Reading nanobody edits against a bacterial magnesium transporter

The target is a bacterial magnesium transporter, possibly just one domain of it: MEYDIRQLVQREPAELAAFLNELINRDFGGLIRLLYRLDISETKLRSILADLPQEDAGVLIASLILEREAQKQKSREEFKQSGEIPEDERW

The starting nanobody, numbered sequentially along its chain, is: QLQLVESGGGLVQAGGSLRLSCTASGSASLMGWFRQGPGKEREFVAVISVIAQTELYVDSVKGRFTISRDNAKNTLYLQMNSLKSEDTAVYYCAAWDLGIDGNIYWGKGTRVTVSS

This is the structural model for those sequences.
Amino acid sequence: MEYDIRQLVQREPAELAAFLNELINRDFGGLIRLLYRLDISETKLRSILADLPQEDAGVLIASLILEREAQKQKSREEFKQSGEIPEDERW
Amino acid sequence: QLQLVESGGGLVQAGGSLRLSCTASGSASLMGWFRQGPGKEREFVAVISVIAQTELYVDSVKGRFTISRDNAKNTLYLQMNSLKSEDTAVYYCAAWDLGIDGNIYWGKGTRVTVSS
């Protein structure tokens, strides 16, 4: 299933974490594709799941999503000011 | 490659307070606290992201624990108030490298014992 990143990051962080814990079980493929769109590799996801109880993995995954989105937002704002495409927005 | 050193643990009466510190050898954006109680698996306590300006806590510590960070000193804090016997654990600092290797770095832990 395809998930809307913009809607997800507007949730309360704890609600996002709970949703991601459910996604690990219900739609792992969708979780992988979501994270891939945020440049978070499947390898990093599997490392998190290997190191933490599943209940706690959603919290870390939520934190990574929010961190990556905040970094992309910062890069877009630097682009508006400089006129150059930020490095993490390069295609 | 990050080294994390925790301090501030000790013995405290129930209802008391402690402040844990964790000094990192370099900067990391995402840092957190985990704990492992006697006979239990390591569990999440709190995480902070400076870039995302977010803090997350496990429900059992909300309102009692506060995570914070001094970025100039690469130091993470956990202020623990209204301590309960259930909070007895070894507390670990963690940091996530958002770079290419994506490693999780762990400190060696600091022991907190809450007596009734």

All structures and outcomes here are computed, so each verdict describes a predicted interface and rests on no experiment.

What happens if the binder goes from A to L at position 52? Predicted affinity is far lower, and the starting design stays. The alanine rests against the target's L66, whereas the leucine variant cannot be placed reliably on the target. A likely reading is that there is too little room beside this helix for a larger, branched side chain.

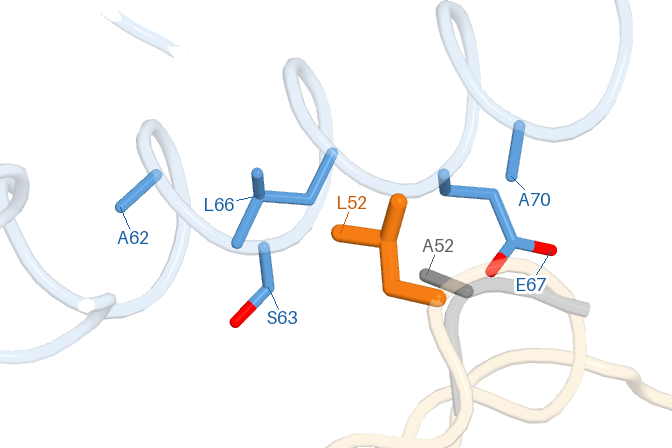
A to L at position 52, laid onto the earlier design's pose, with the old side chain gray, the new one orange and target residues including L66 and E67 blue. In every panel, a dashed line is a polar contact in that particular model; a bond that most other predictions lack is treated as absent in the text.

And the opposite exchange, L to A at position 30? This variant outperforms the start in silico and becomes the best design so far. The leucine lay against the target's S63 and L64, while alanine only grazes S63. The binder's S49 loses its hydrogen bond to target E67, but its W96 gains one to S63 and meets L64, and its T54 reaches target P13. Removing bulk may let other residues settle closer.

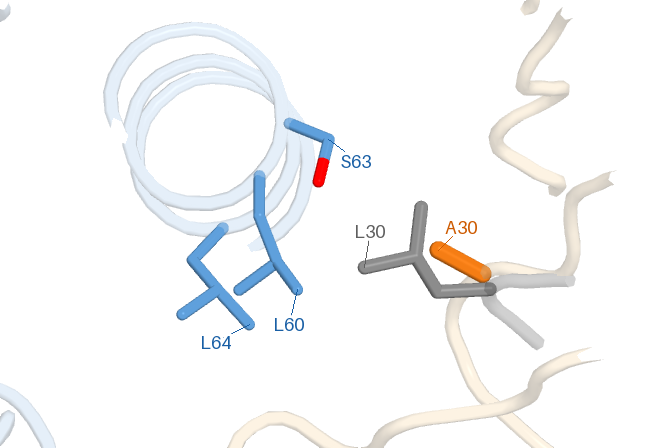
L to A at position 30, with target L60, S63 and L64.

How does I to R at position 104 fare? It is predicted to be very harmful and is dropped. The isoleucine sits among the target's I48, D51, L52 and L60, and with arginine no dependable complex emerges. D51 might look like a partner for a positive charge, but the other three residues are hydrophobic, and burying a charge among them is probably costly.

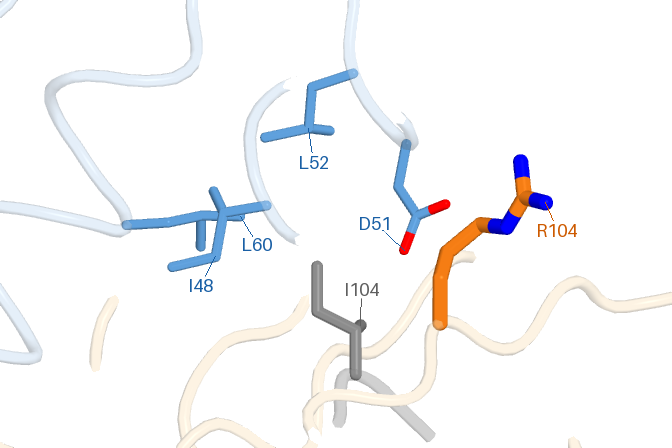
I to R at position 104, with target I48, D51, L52 and L60.

What does G to D at position 99 do? Predicted affinity is essentially unchanged, so glycine stays. Where glycine only brushed the target's K44, aspartate forms a salt bridge with R68, and the binder's V47 gains contact with target V59. Charged groups give up some contact with water when they pair, which may cancel the benefit here.

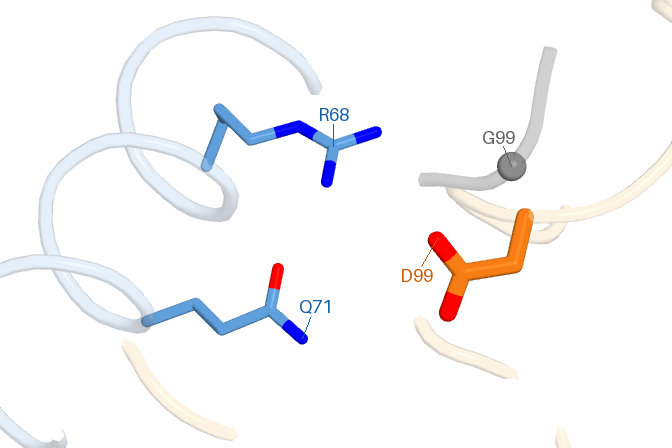
G to D at position 99, with target R68 and Q71.

What if three edits come together: S to R at position 49, L to F at position 98 and I to L at position 100? The variant underperforms in silico and is set aside. Beforehand, the binder's L98 fitted against target L64, E67, R68 and Q71, while its S49 and I100 made only glancing contacts. Afterward, the placement is too uncertain to read. Extra bulk at 49 or 98 could be responsible, but no edit can be singled out.

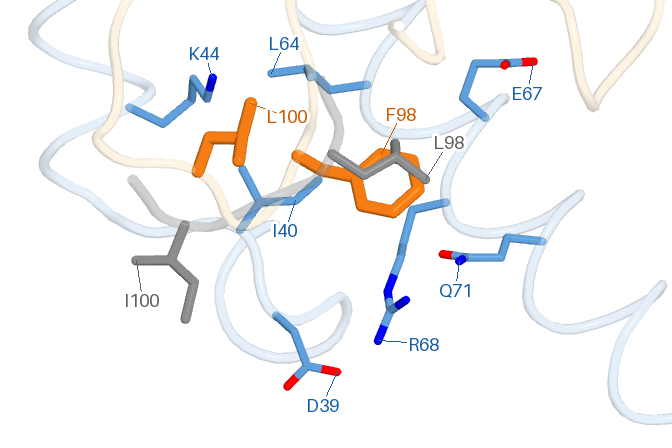
L to F at position 98 and I to L at position 100, with target residues including K44, L64, E67 and R68.

Does A to G at position 30 make a difference? The edit is predicted to be harmless but no improvement, and alanine remains. A faint contact with target S63 gives way to one with E67. The binder's I51, A52 and W96 lose hydrogen bonds, while its S49 regains one to target E67 and its V47 and A52 add packing. These shifts seem to balance, suggesting that smallness is what matters at position 30.

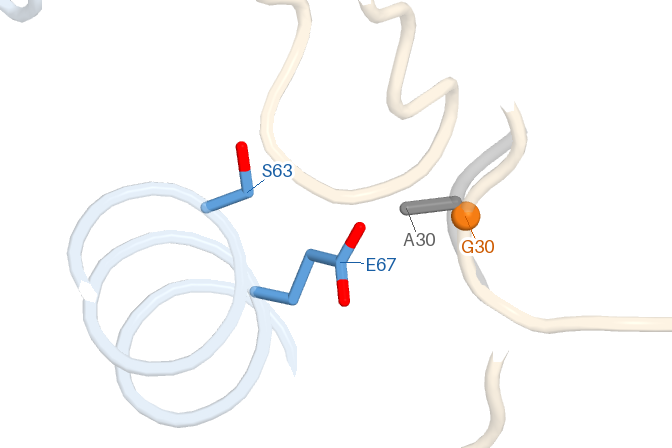
A to G at position 30, with target S63 and E67.

What about removing a hydroxyl, with S to A at position 49? Predicted affinity increases, making this the best design so far. The serine only skimmed the target's S63 and E67. Alanine sits against E67, and the binder's V47 meets target V59. Plausibly, a hydroxyl with no hydrogen bond to the target was a burden in this close space, where a plain methyl group needs no partner.

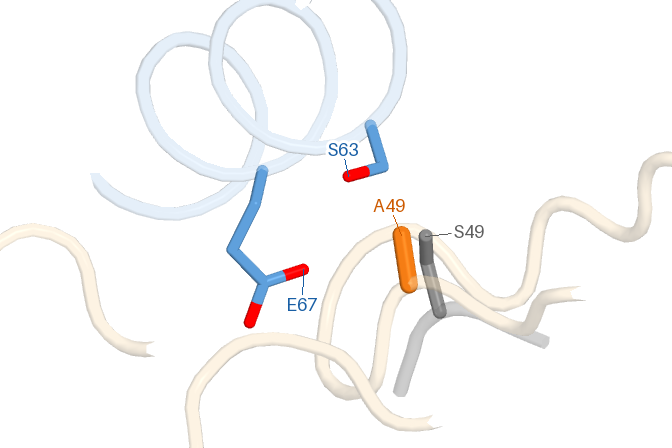
S to A at position 49, with target S63 and E67.

How much does N to H at position 103 matter? Predicted affinity holds about level, and the edit is not kept. Asparagine lightly touches the target's K44 and S47, and histidine just reaches S47. Neither engages the target much, which may be why the exchange is tolerated.

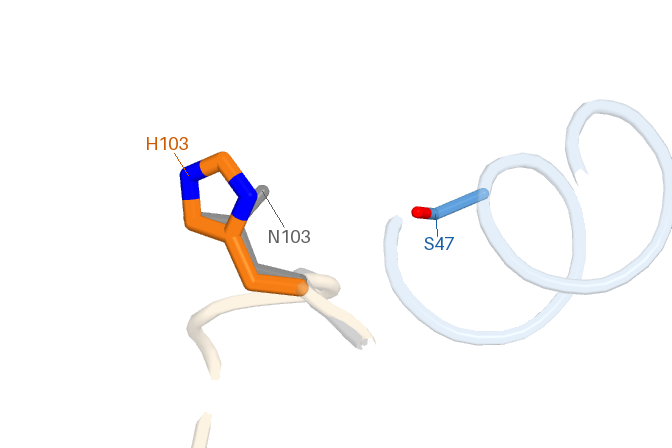
N to H at position 103, with target S47.

What comes of combining S to L at position 29, G to D at position 99 and D to N at position 101? Together they are predicted to be harmful, and none is carried forward. Serine lay against target E67, whereas leucine only brushes E67 and Q71. The binder's D99 finds no lasting partner this time, and position 101 loses its backbone hydrogen bond to target K44. Binder V47 and I104 also lose contact with target V59 and D51, respectively. The loosening is widespread and cannot be assigned to one edit.

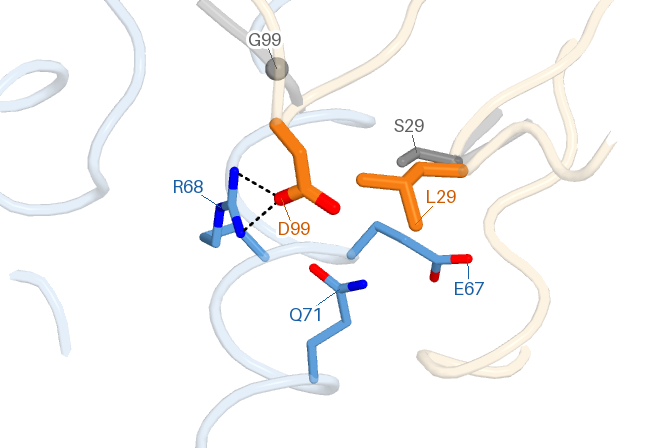
S to L at position 29 and G to D at position 99, with target E67, R68 and Q71.

What follows from G to P at position 102? Predicted affinity is far higher, and the variant becomes the best design so far. The backbone hydrogen bond to target S47 survives, and the proline ring adds contact with T43, although the binder's L56 slips away from target A14. Glycine is very flexible and proline is constrained, so the edit may also hold the loop in a shape that suits this helix.

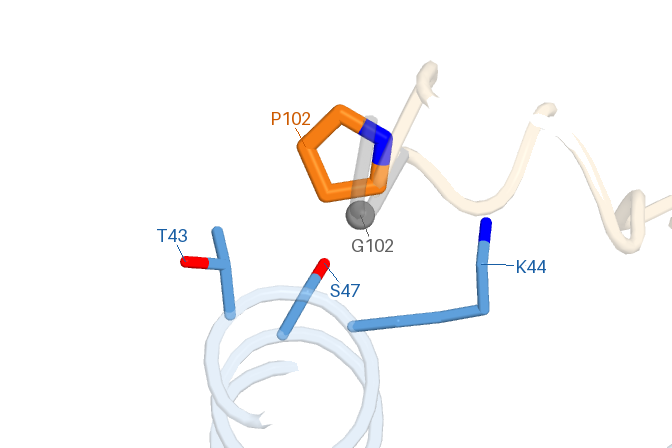
G to P at position 102, with target T43, K44 and S47.

Where does A to Y at position 49 lead? Predicted affinity decreases, so alanine stays. Alanine met only the target's E67, while tyrosine also reaches P13, A62, S63 and L66 and hydrogen bonds to the backbone of V59. Some contacts appear elsewhere too, but the binder's T54, W96 and L98 lose their hold on target L66, L64 and I40, respectively. The large ring may make its own contacts at the expense of the hydrophobic fit around it.

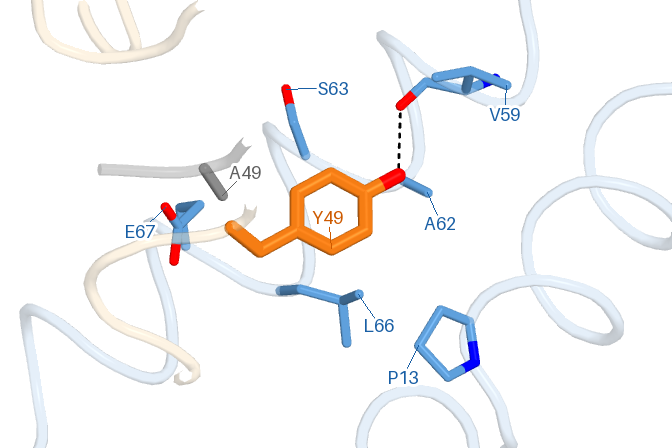
A to Y at position 49, with target P13, V59, A62, S63, L66 and E67.

What is the effect of V to H at position 50? It is predicted to be harmful, and valine is retained. Both residues make the same backbone hydrogen bond to the target's E67, so the contacts do not explain the difference.

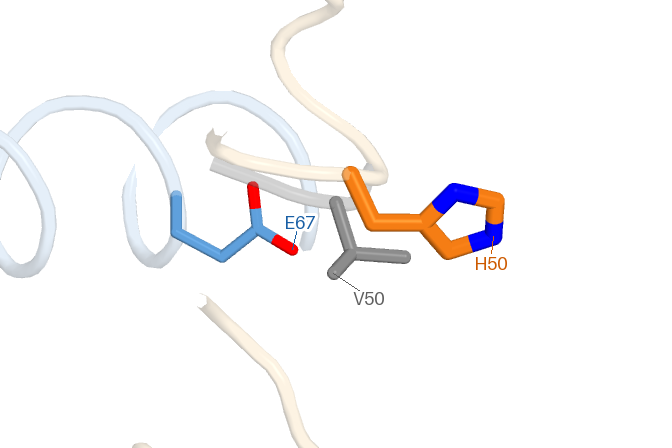
V to H at position 50, with target E67.

And S to N at position 29, one polar residue for another? This variant underperforms the best design so far in silico and is dropped. Serine and asparagine both lie against target E67, so again the contacts offer no explanation. A preference for a small residue would fit this and the earlier leucine variant, though that is only an inference.

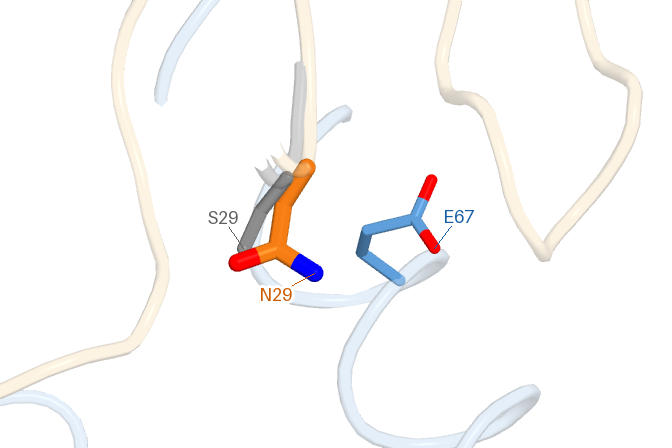
S to N at position 29, with target E67.

How does the design respond to V to E at position 50, L to V at position 56 and L to G at position 98? Predicted affinity decreases sharply, and all three are discarded. Position 50 keeps its backbone hydrogen bond to target E67, and valine at 56 keeps target P13 and V59 while adding A14. The visible loss is at 98, where leucine nestled among target I40, L64, E67 and R68, with a backbone hydrogen bond to R68, and glycine scarcely reaches D39 and L64. That makes it the leading suspect, although a glutamate near the negatively charged E67 could also contribute.

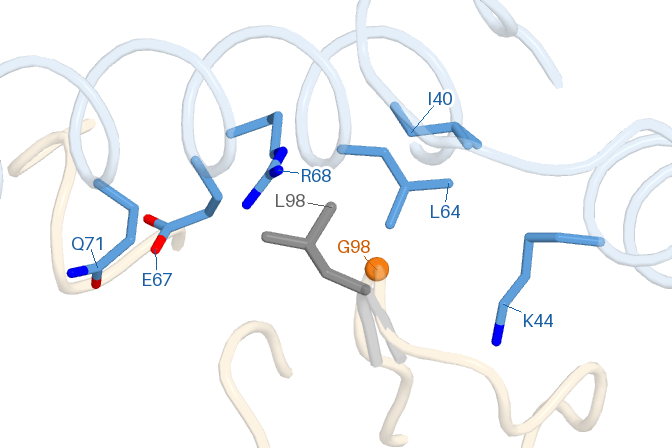
L to G at position 98, with target residues including I40, L64, E67 and R68.

What does L to M at position 56 bring? It is predicted to be harmless, with no clear gain, so leucine stays. Methionine keeps leucine's contacts with the target's P13 and V59 and extends to A62 and S63. The patch seems to accept either hydrophobic side chain, perhaps because methionine's extra reach is offset by the cost of holding a flexible chain still.

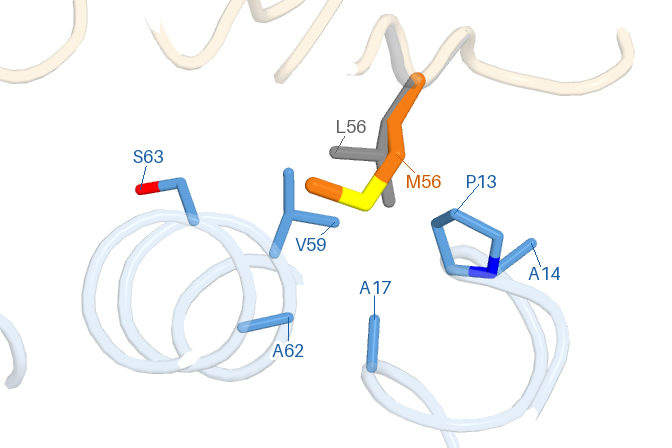
L to M at position 56, with target residues including P13, V59, A62 and S63.

What should we expect from V to K at position 50, W to V at position 96 and G to D at position 99? The combination is predicted to be helpful, and all three are kept. Lysine preserves the backbone hydrogen bond to target E67. Valine retains tryptophan's contacts with target L60 and L64 but gives up the hydrogen bond to S63. Aspartate trades a backbone hydrogen bond to target K44 for a salt bridge with R68.

Elsewhere, the binder's V47 shifts from target V59 to S63 and its L56 regains A14, while its S29 and F34 lose contact with E67 and L60, respectively. Better charge matching near the target's E67 and R68 is a possible reason for the gain. Yet the lysine shows no salt bridge, and the aspartate alone made little difference earlier, so the credit belongs to the set.

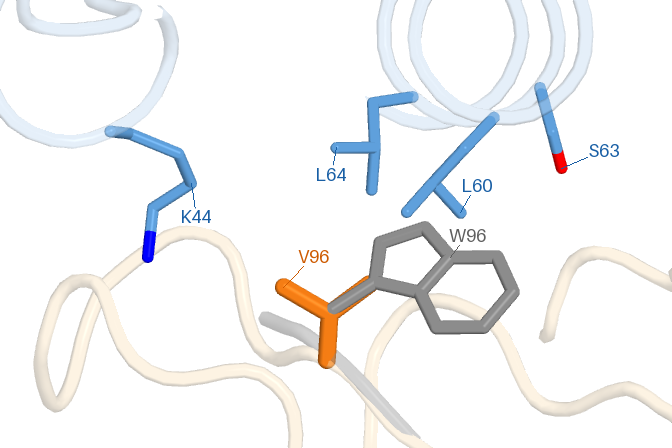
W to V at position 96, with target K44, L60, S63 and L64.

This last variant is the best overall, with predicted affinity far higher than that of the start. It carries A30, A49, K50, V96, D99 and P102: QLQLVESGGGLVQAGGSLRLSCTASGSASAMGWFRQGPGKEREFVAVIAKIAQTELYVDSVKGRFTISRDNAKNTLYLQMNSLKSEDTAVYYCAAVDLDIDPNIYWGKGTRVTVSS

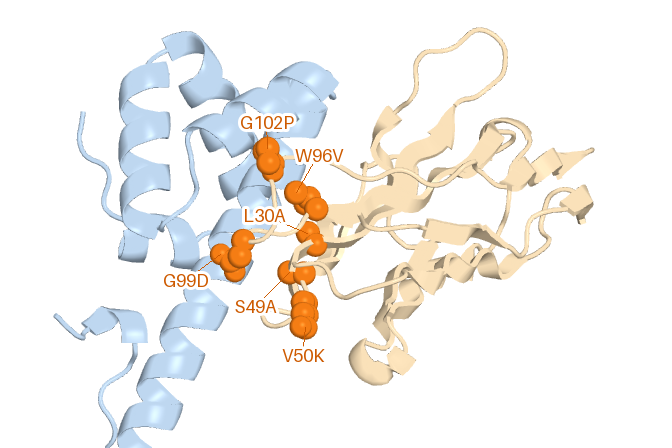
The whole final complex, with the target pale blue, the binder pale orange and the side chains that differ from the start as orange spheres.

What, then, does this target want from a binder? The predictions favor hydrophobic side chains spread across its helices. The binder's I104, F34 and W106 gather around target L52, its V96 and L98 cover target L60 and L64, and its F44 and L56 meet target V59. Backbone hydrogen bonds surround this packing, running from binder positions 50 to 52 to target E67, from 97 and 101 to K44, from 102 to S47 and from 44 to D56.

The predictions also favor small residues at binder positions 30, 49 and 52, probably at 29 as well, and proline at 102. Lysine at 50, valine at 96 and aspartate at 99 are favored as a group, while 56 and 103 allow some latitude. They disfavor bulk against the target's S63 to E67 stretch, histidine at 50, arginine at 104 and, less certainly, replacing the leucine at 98. In these models, a residue that leaves room for its neighbors can be worth more than one that touches more of the target.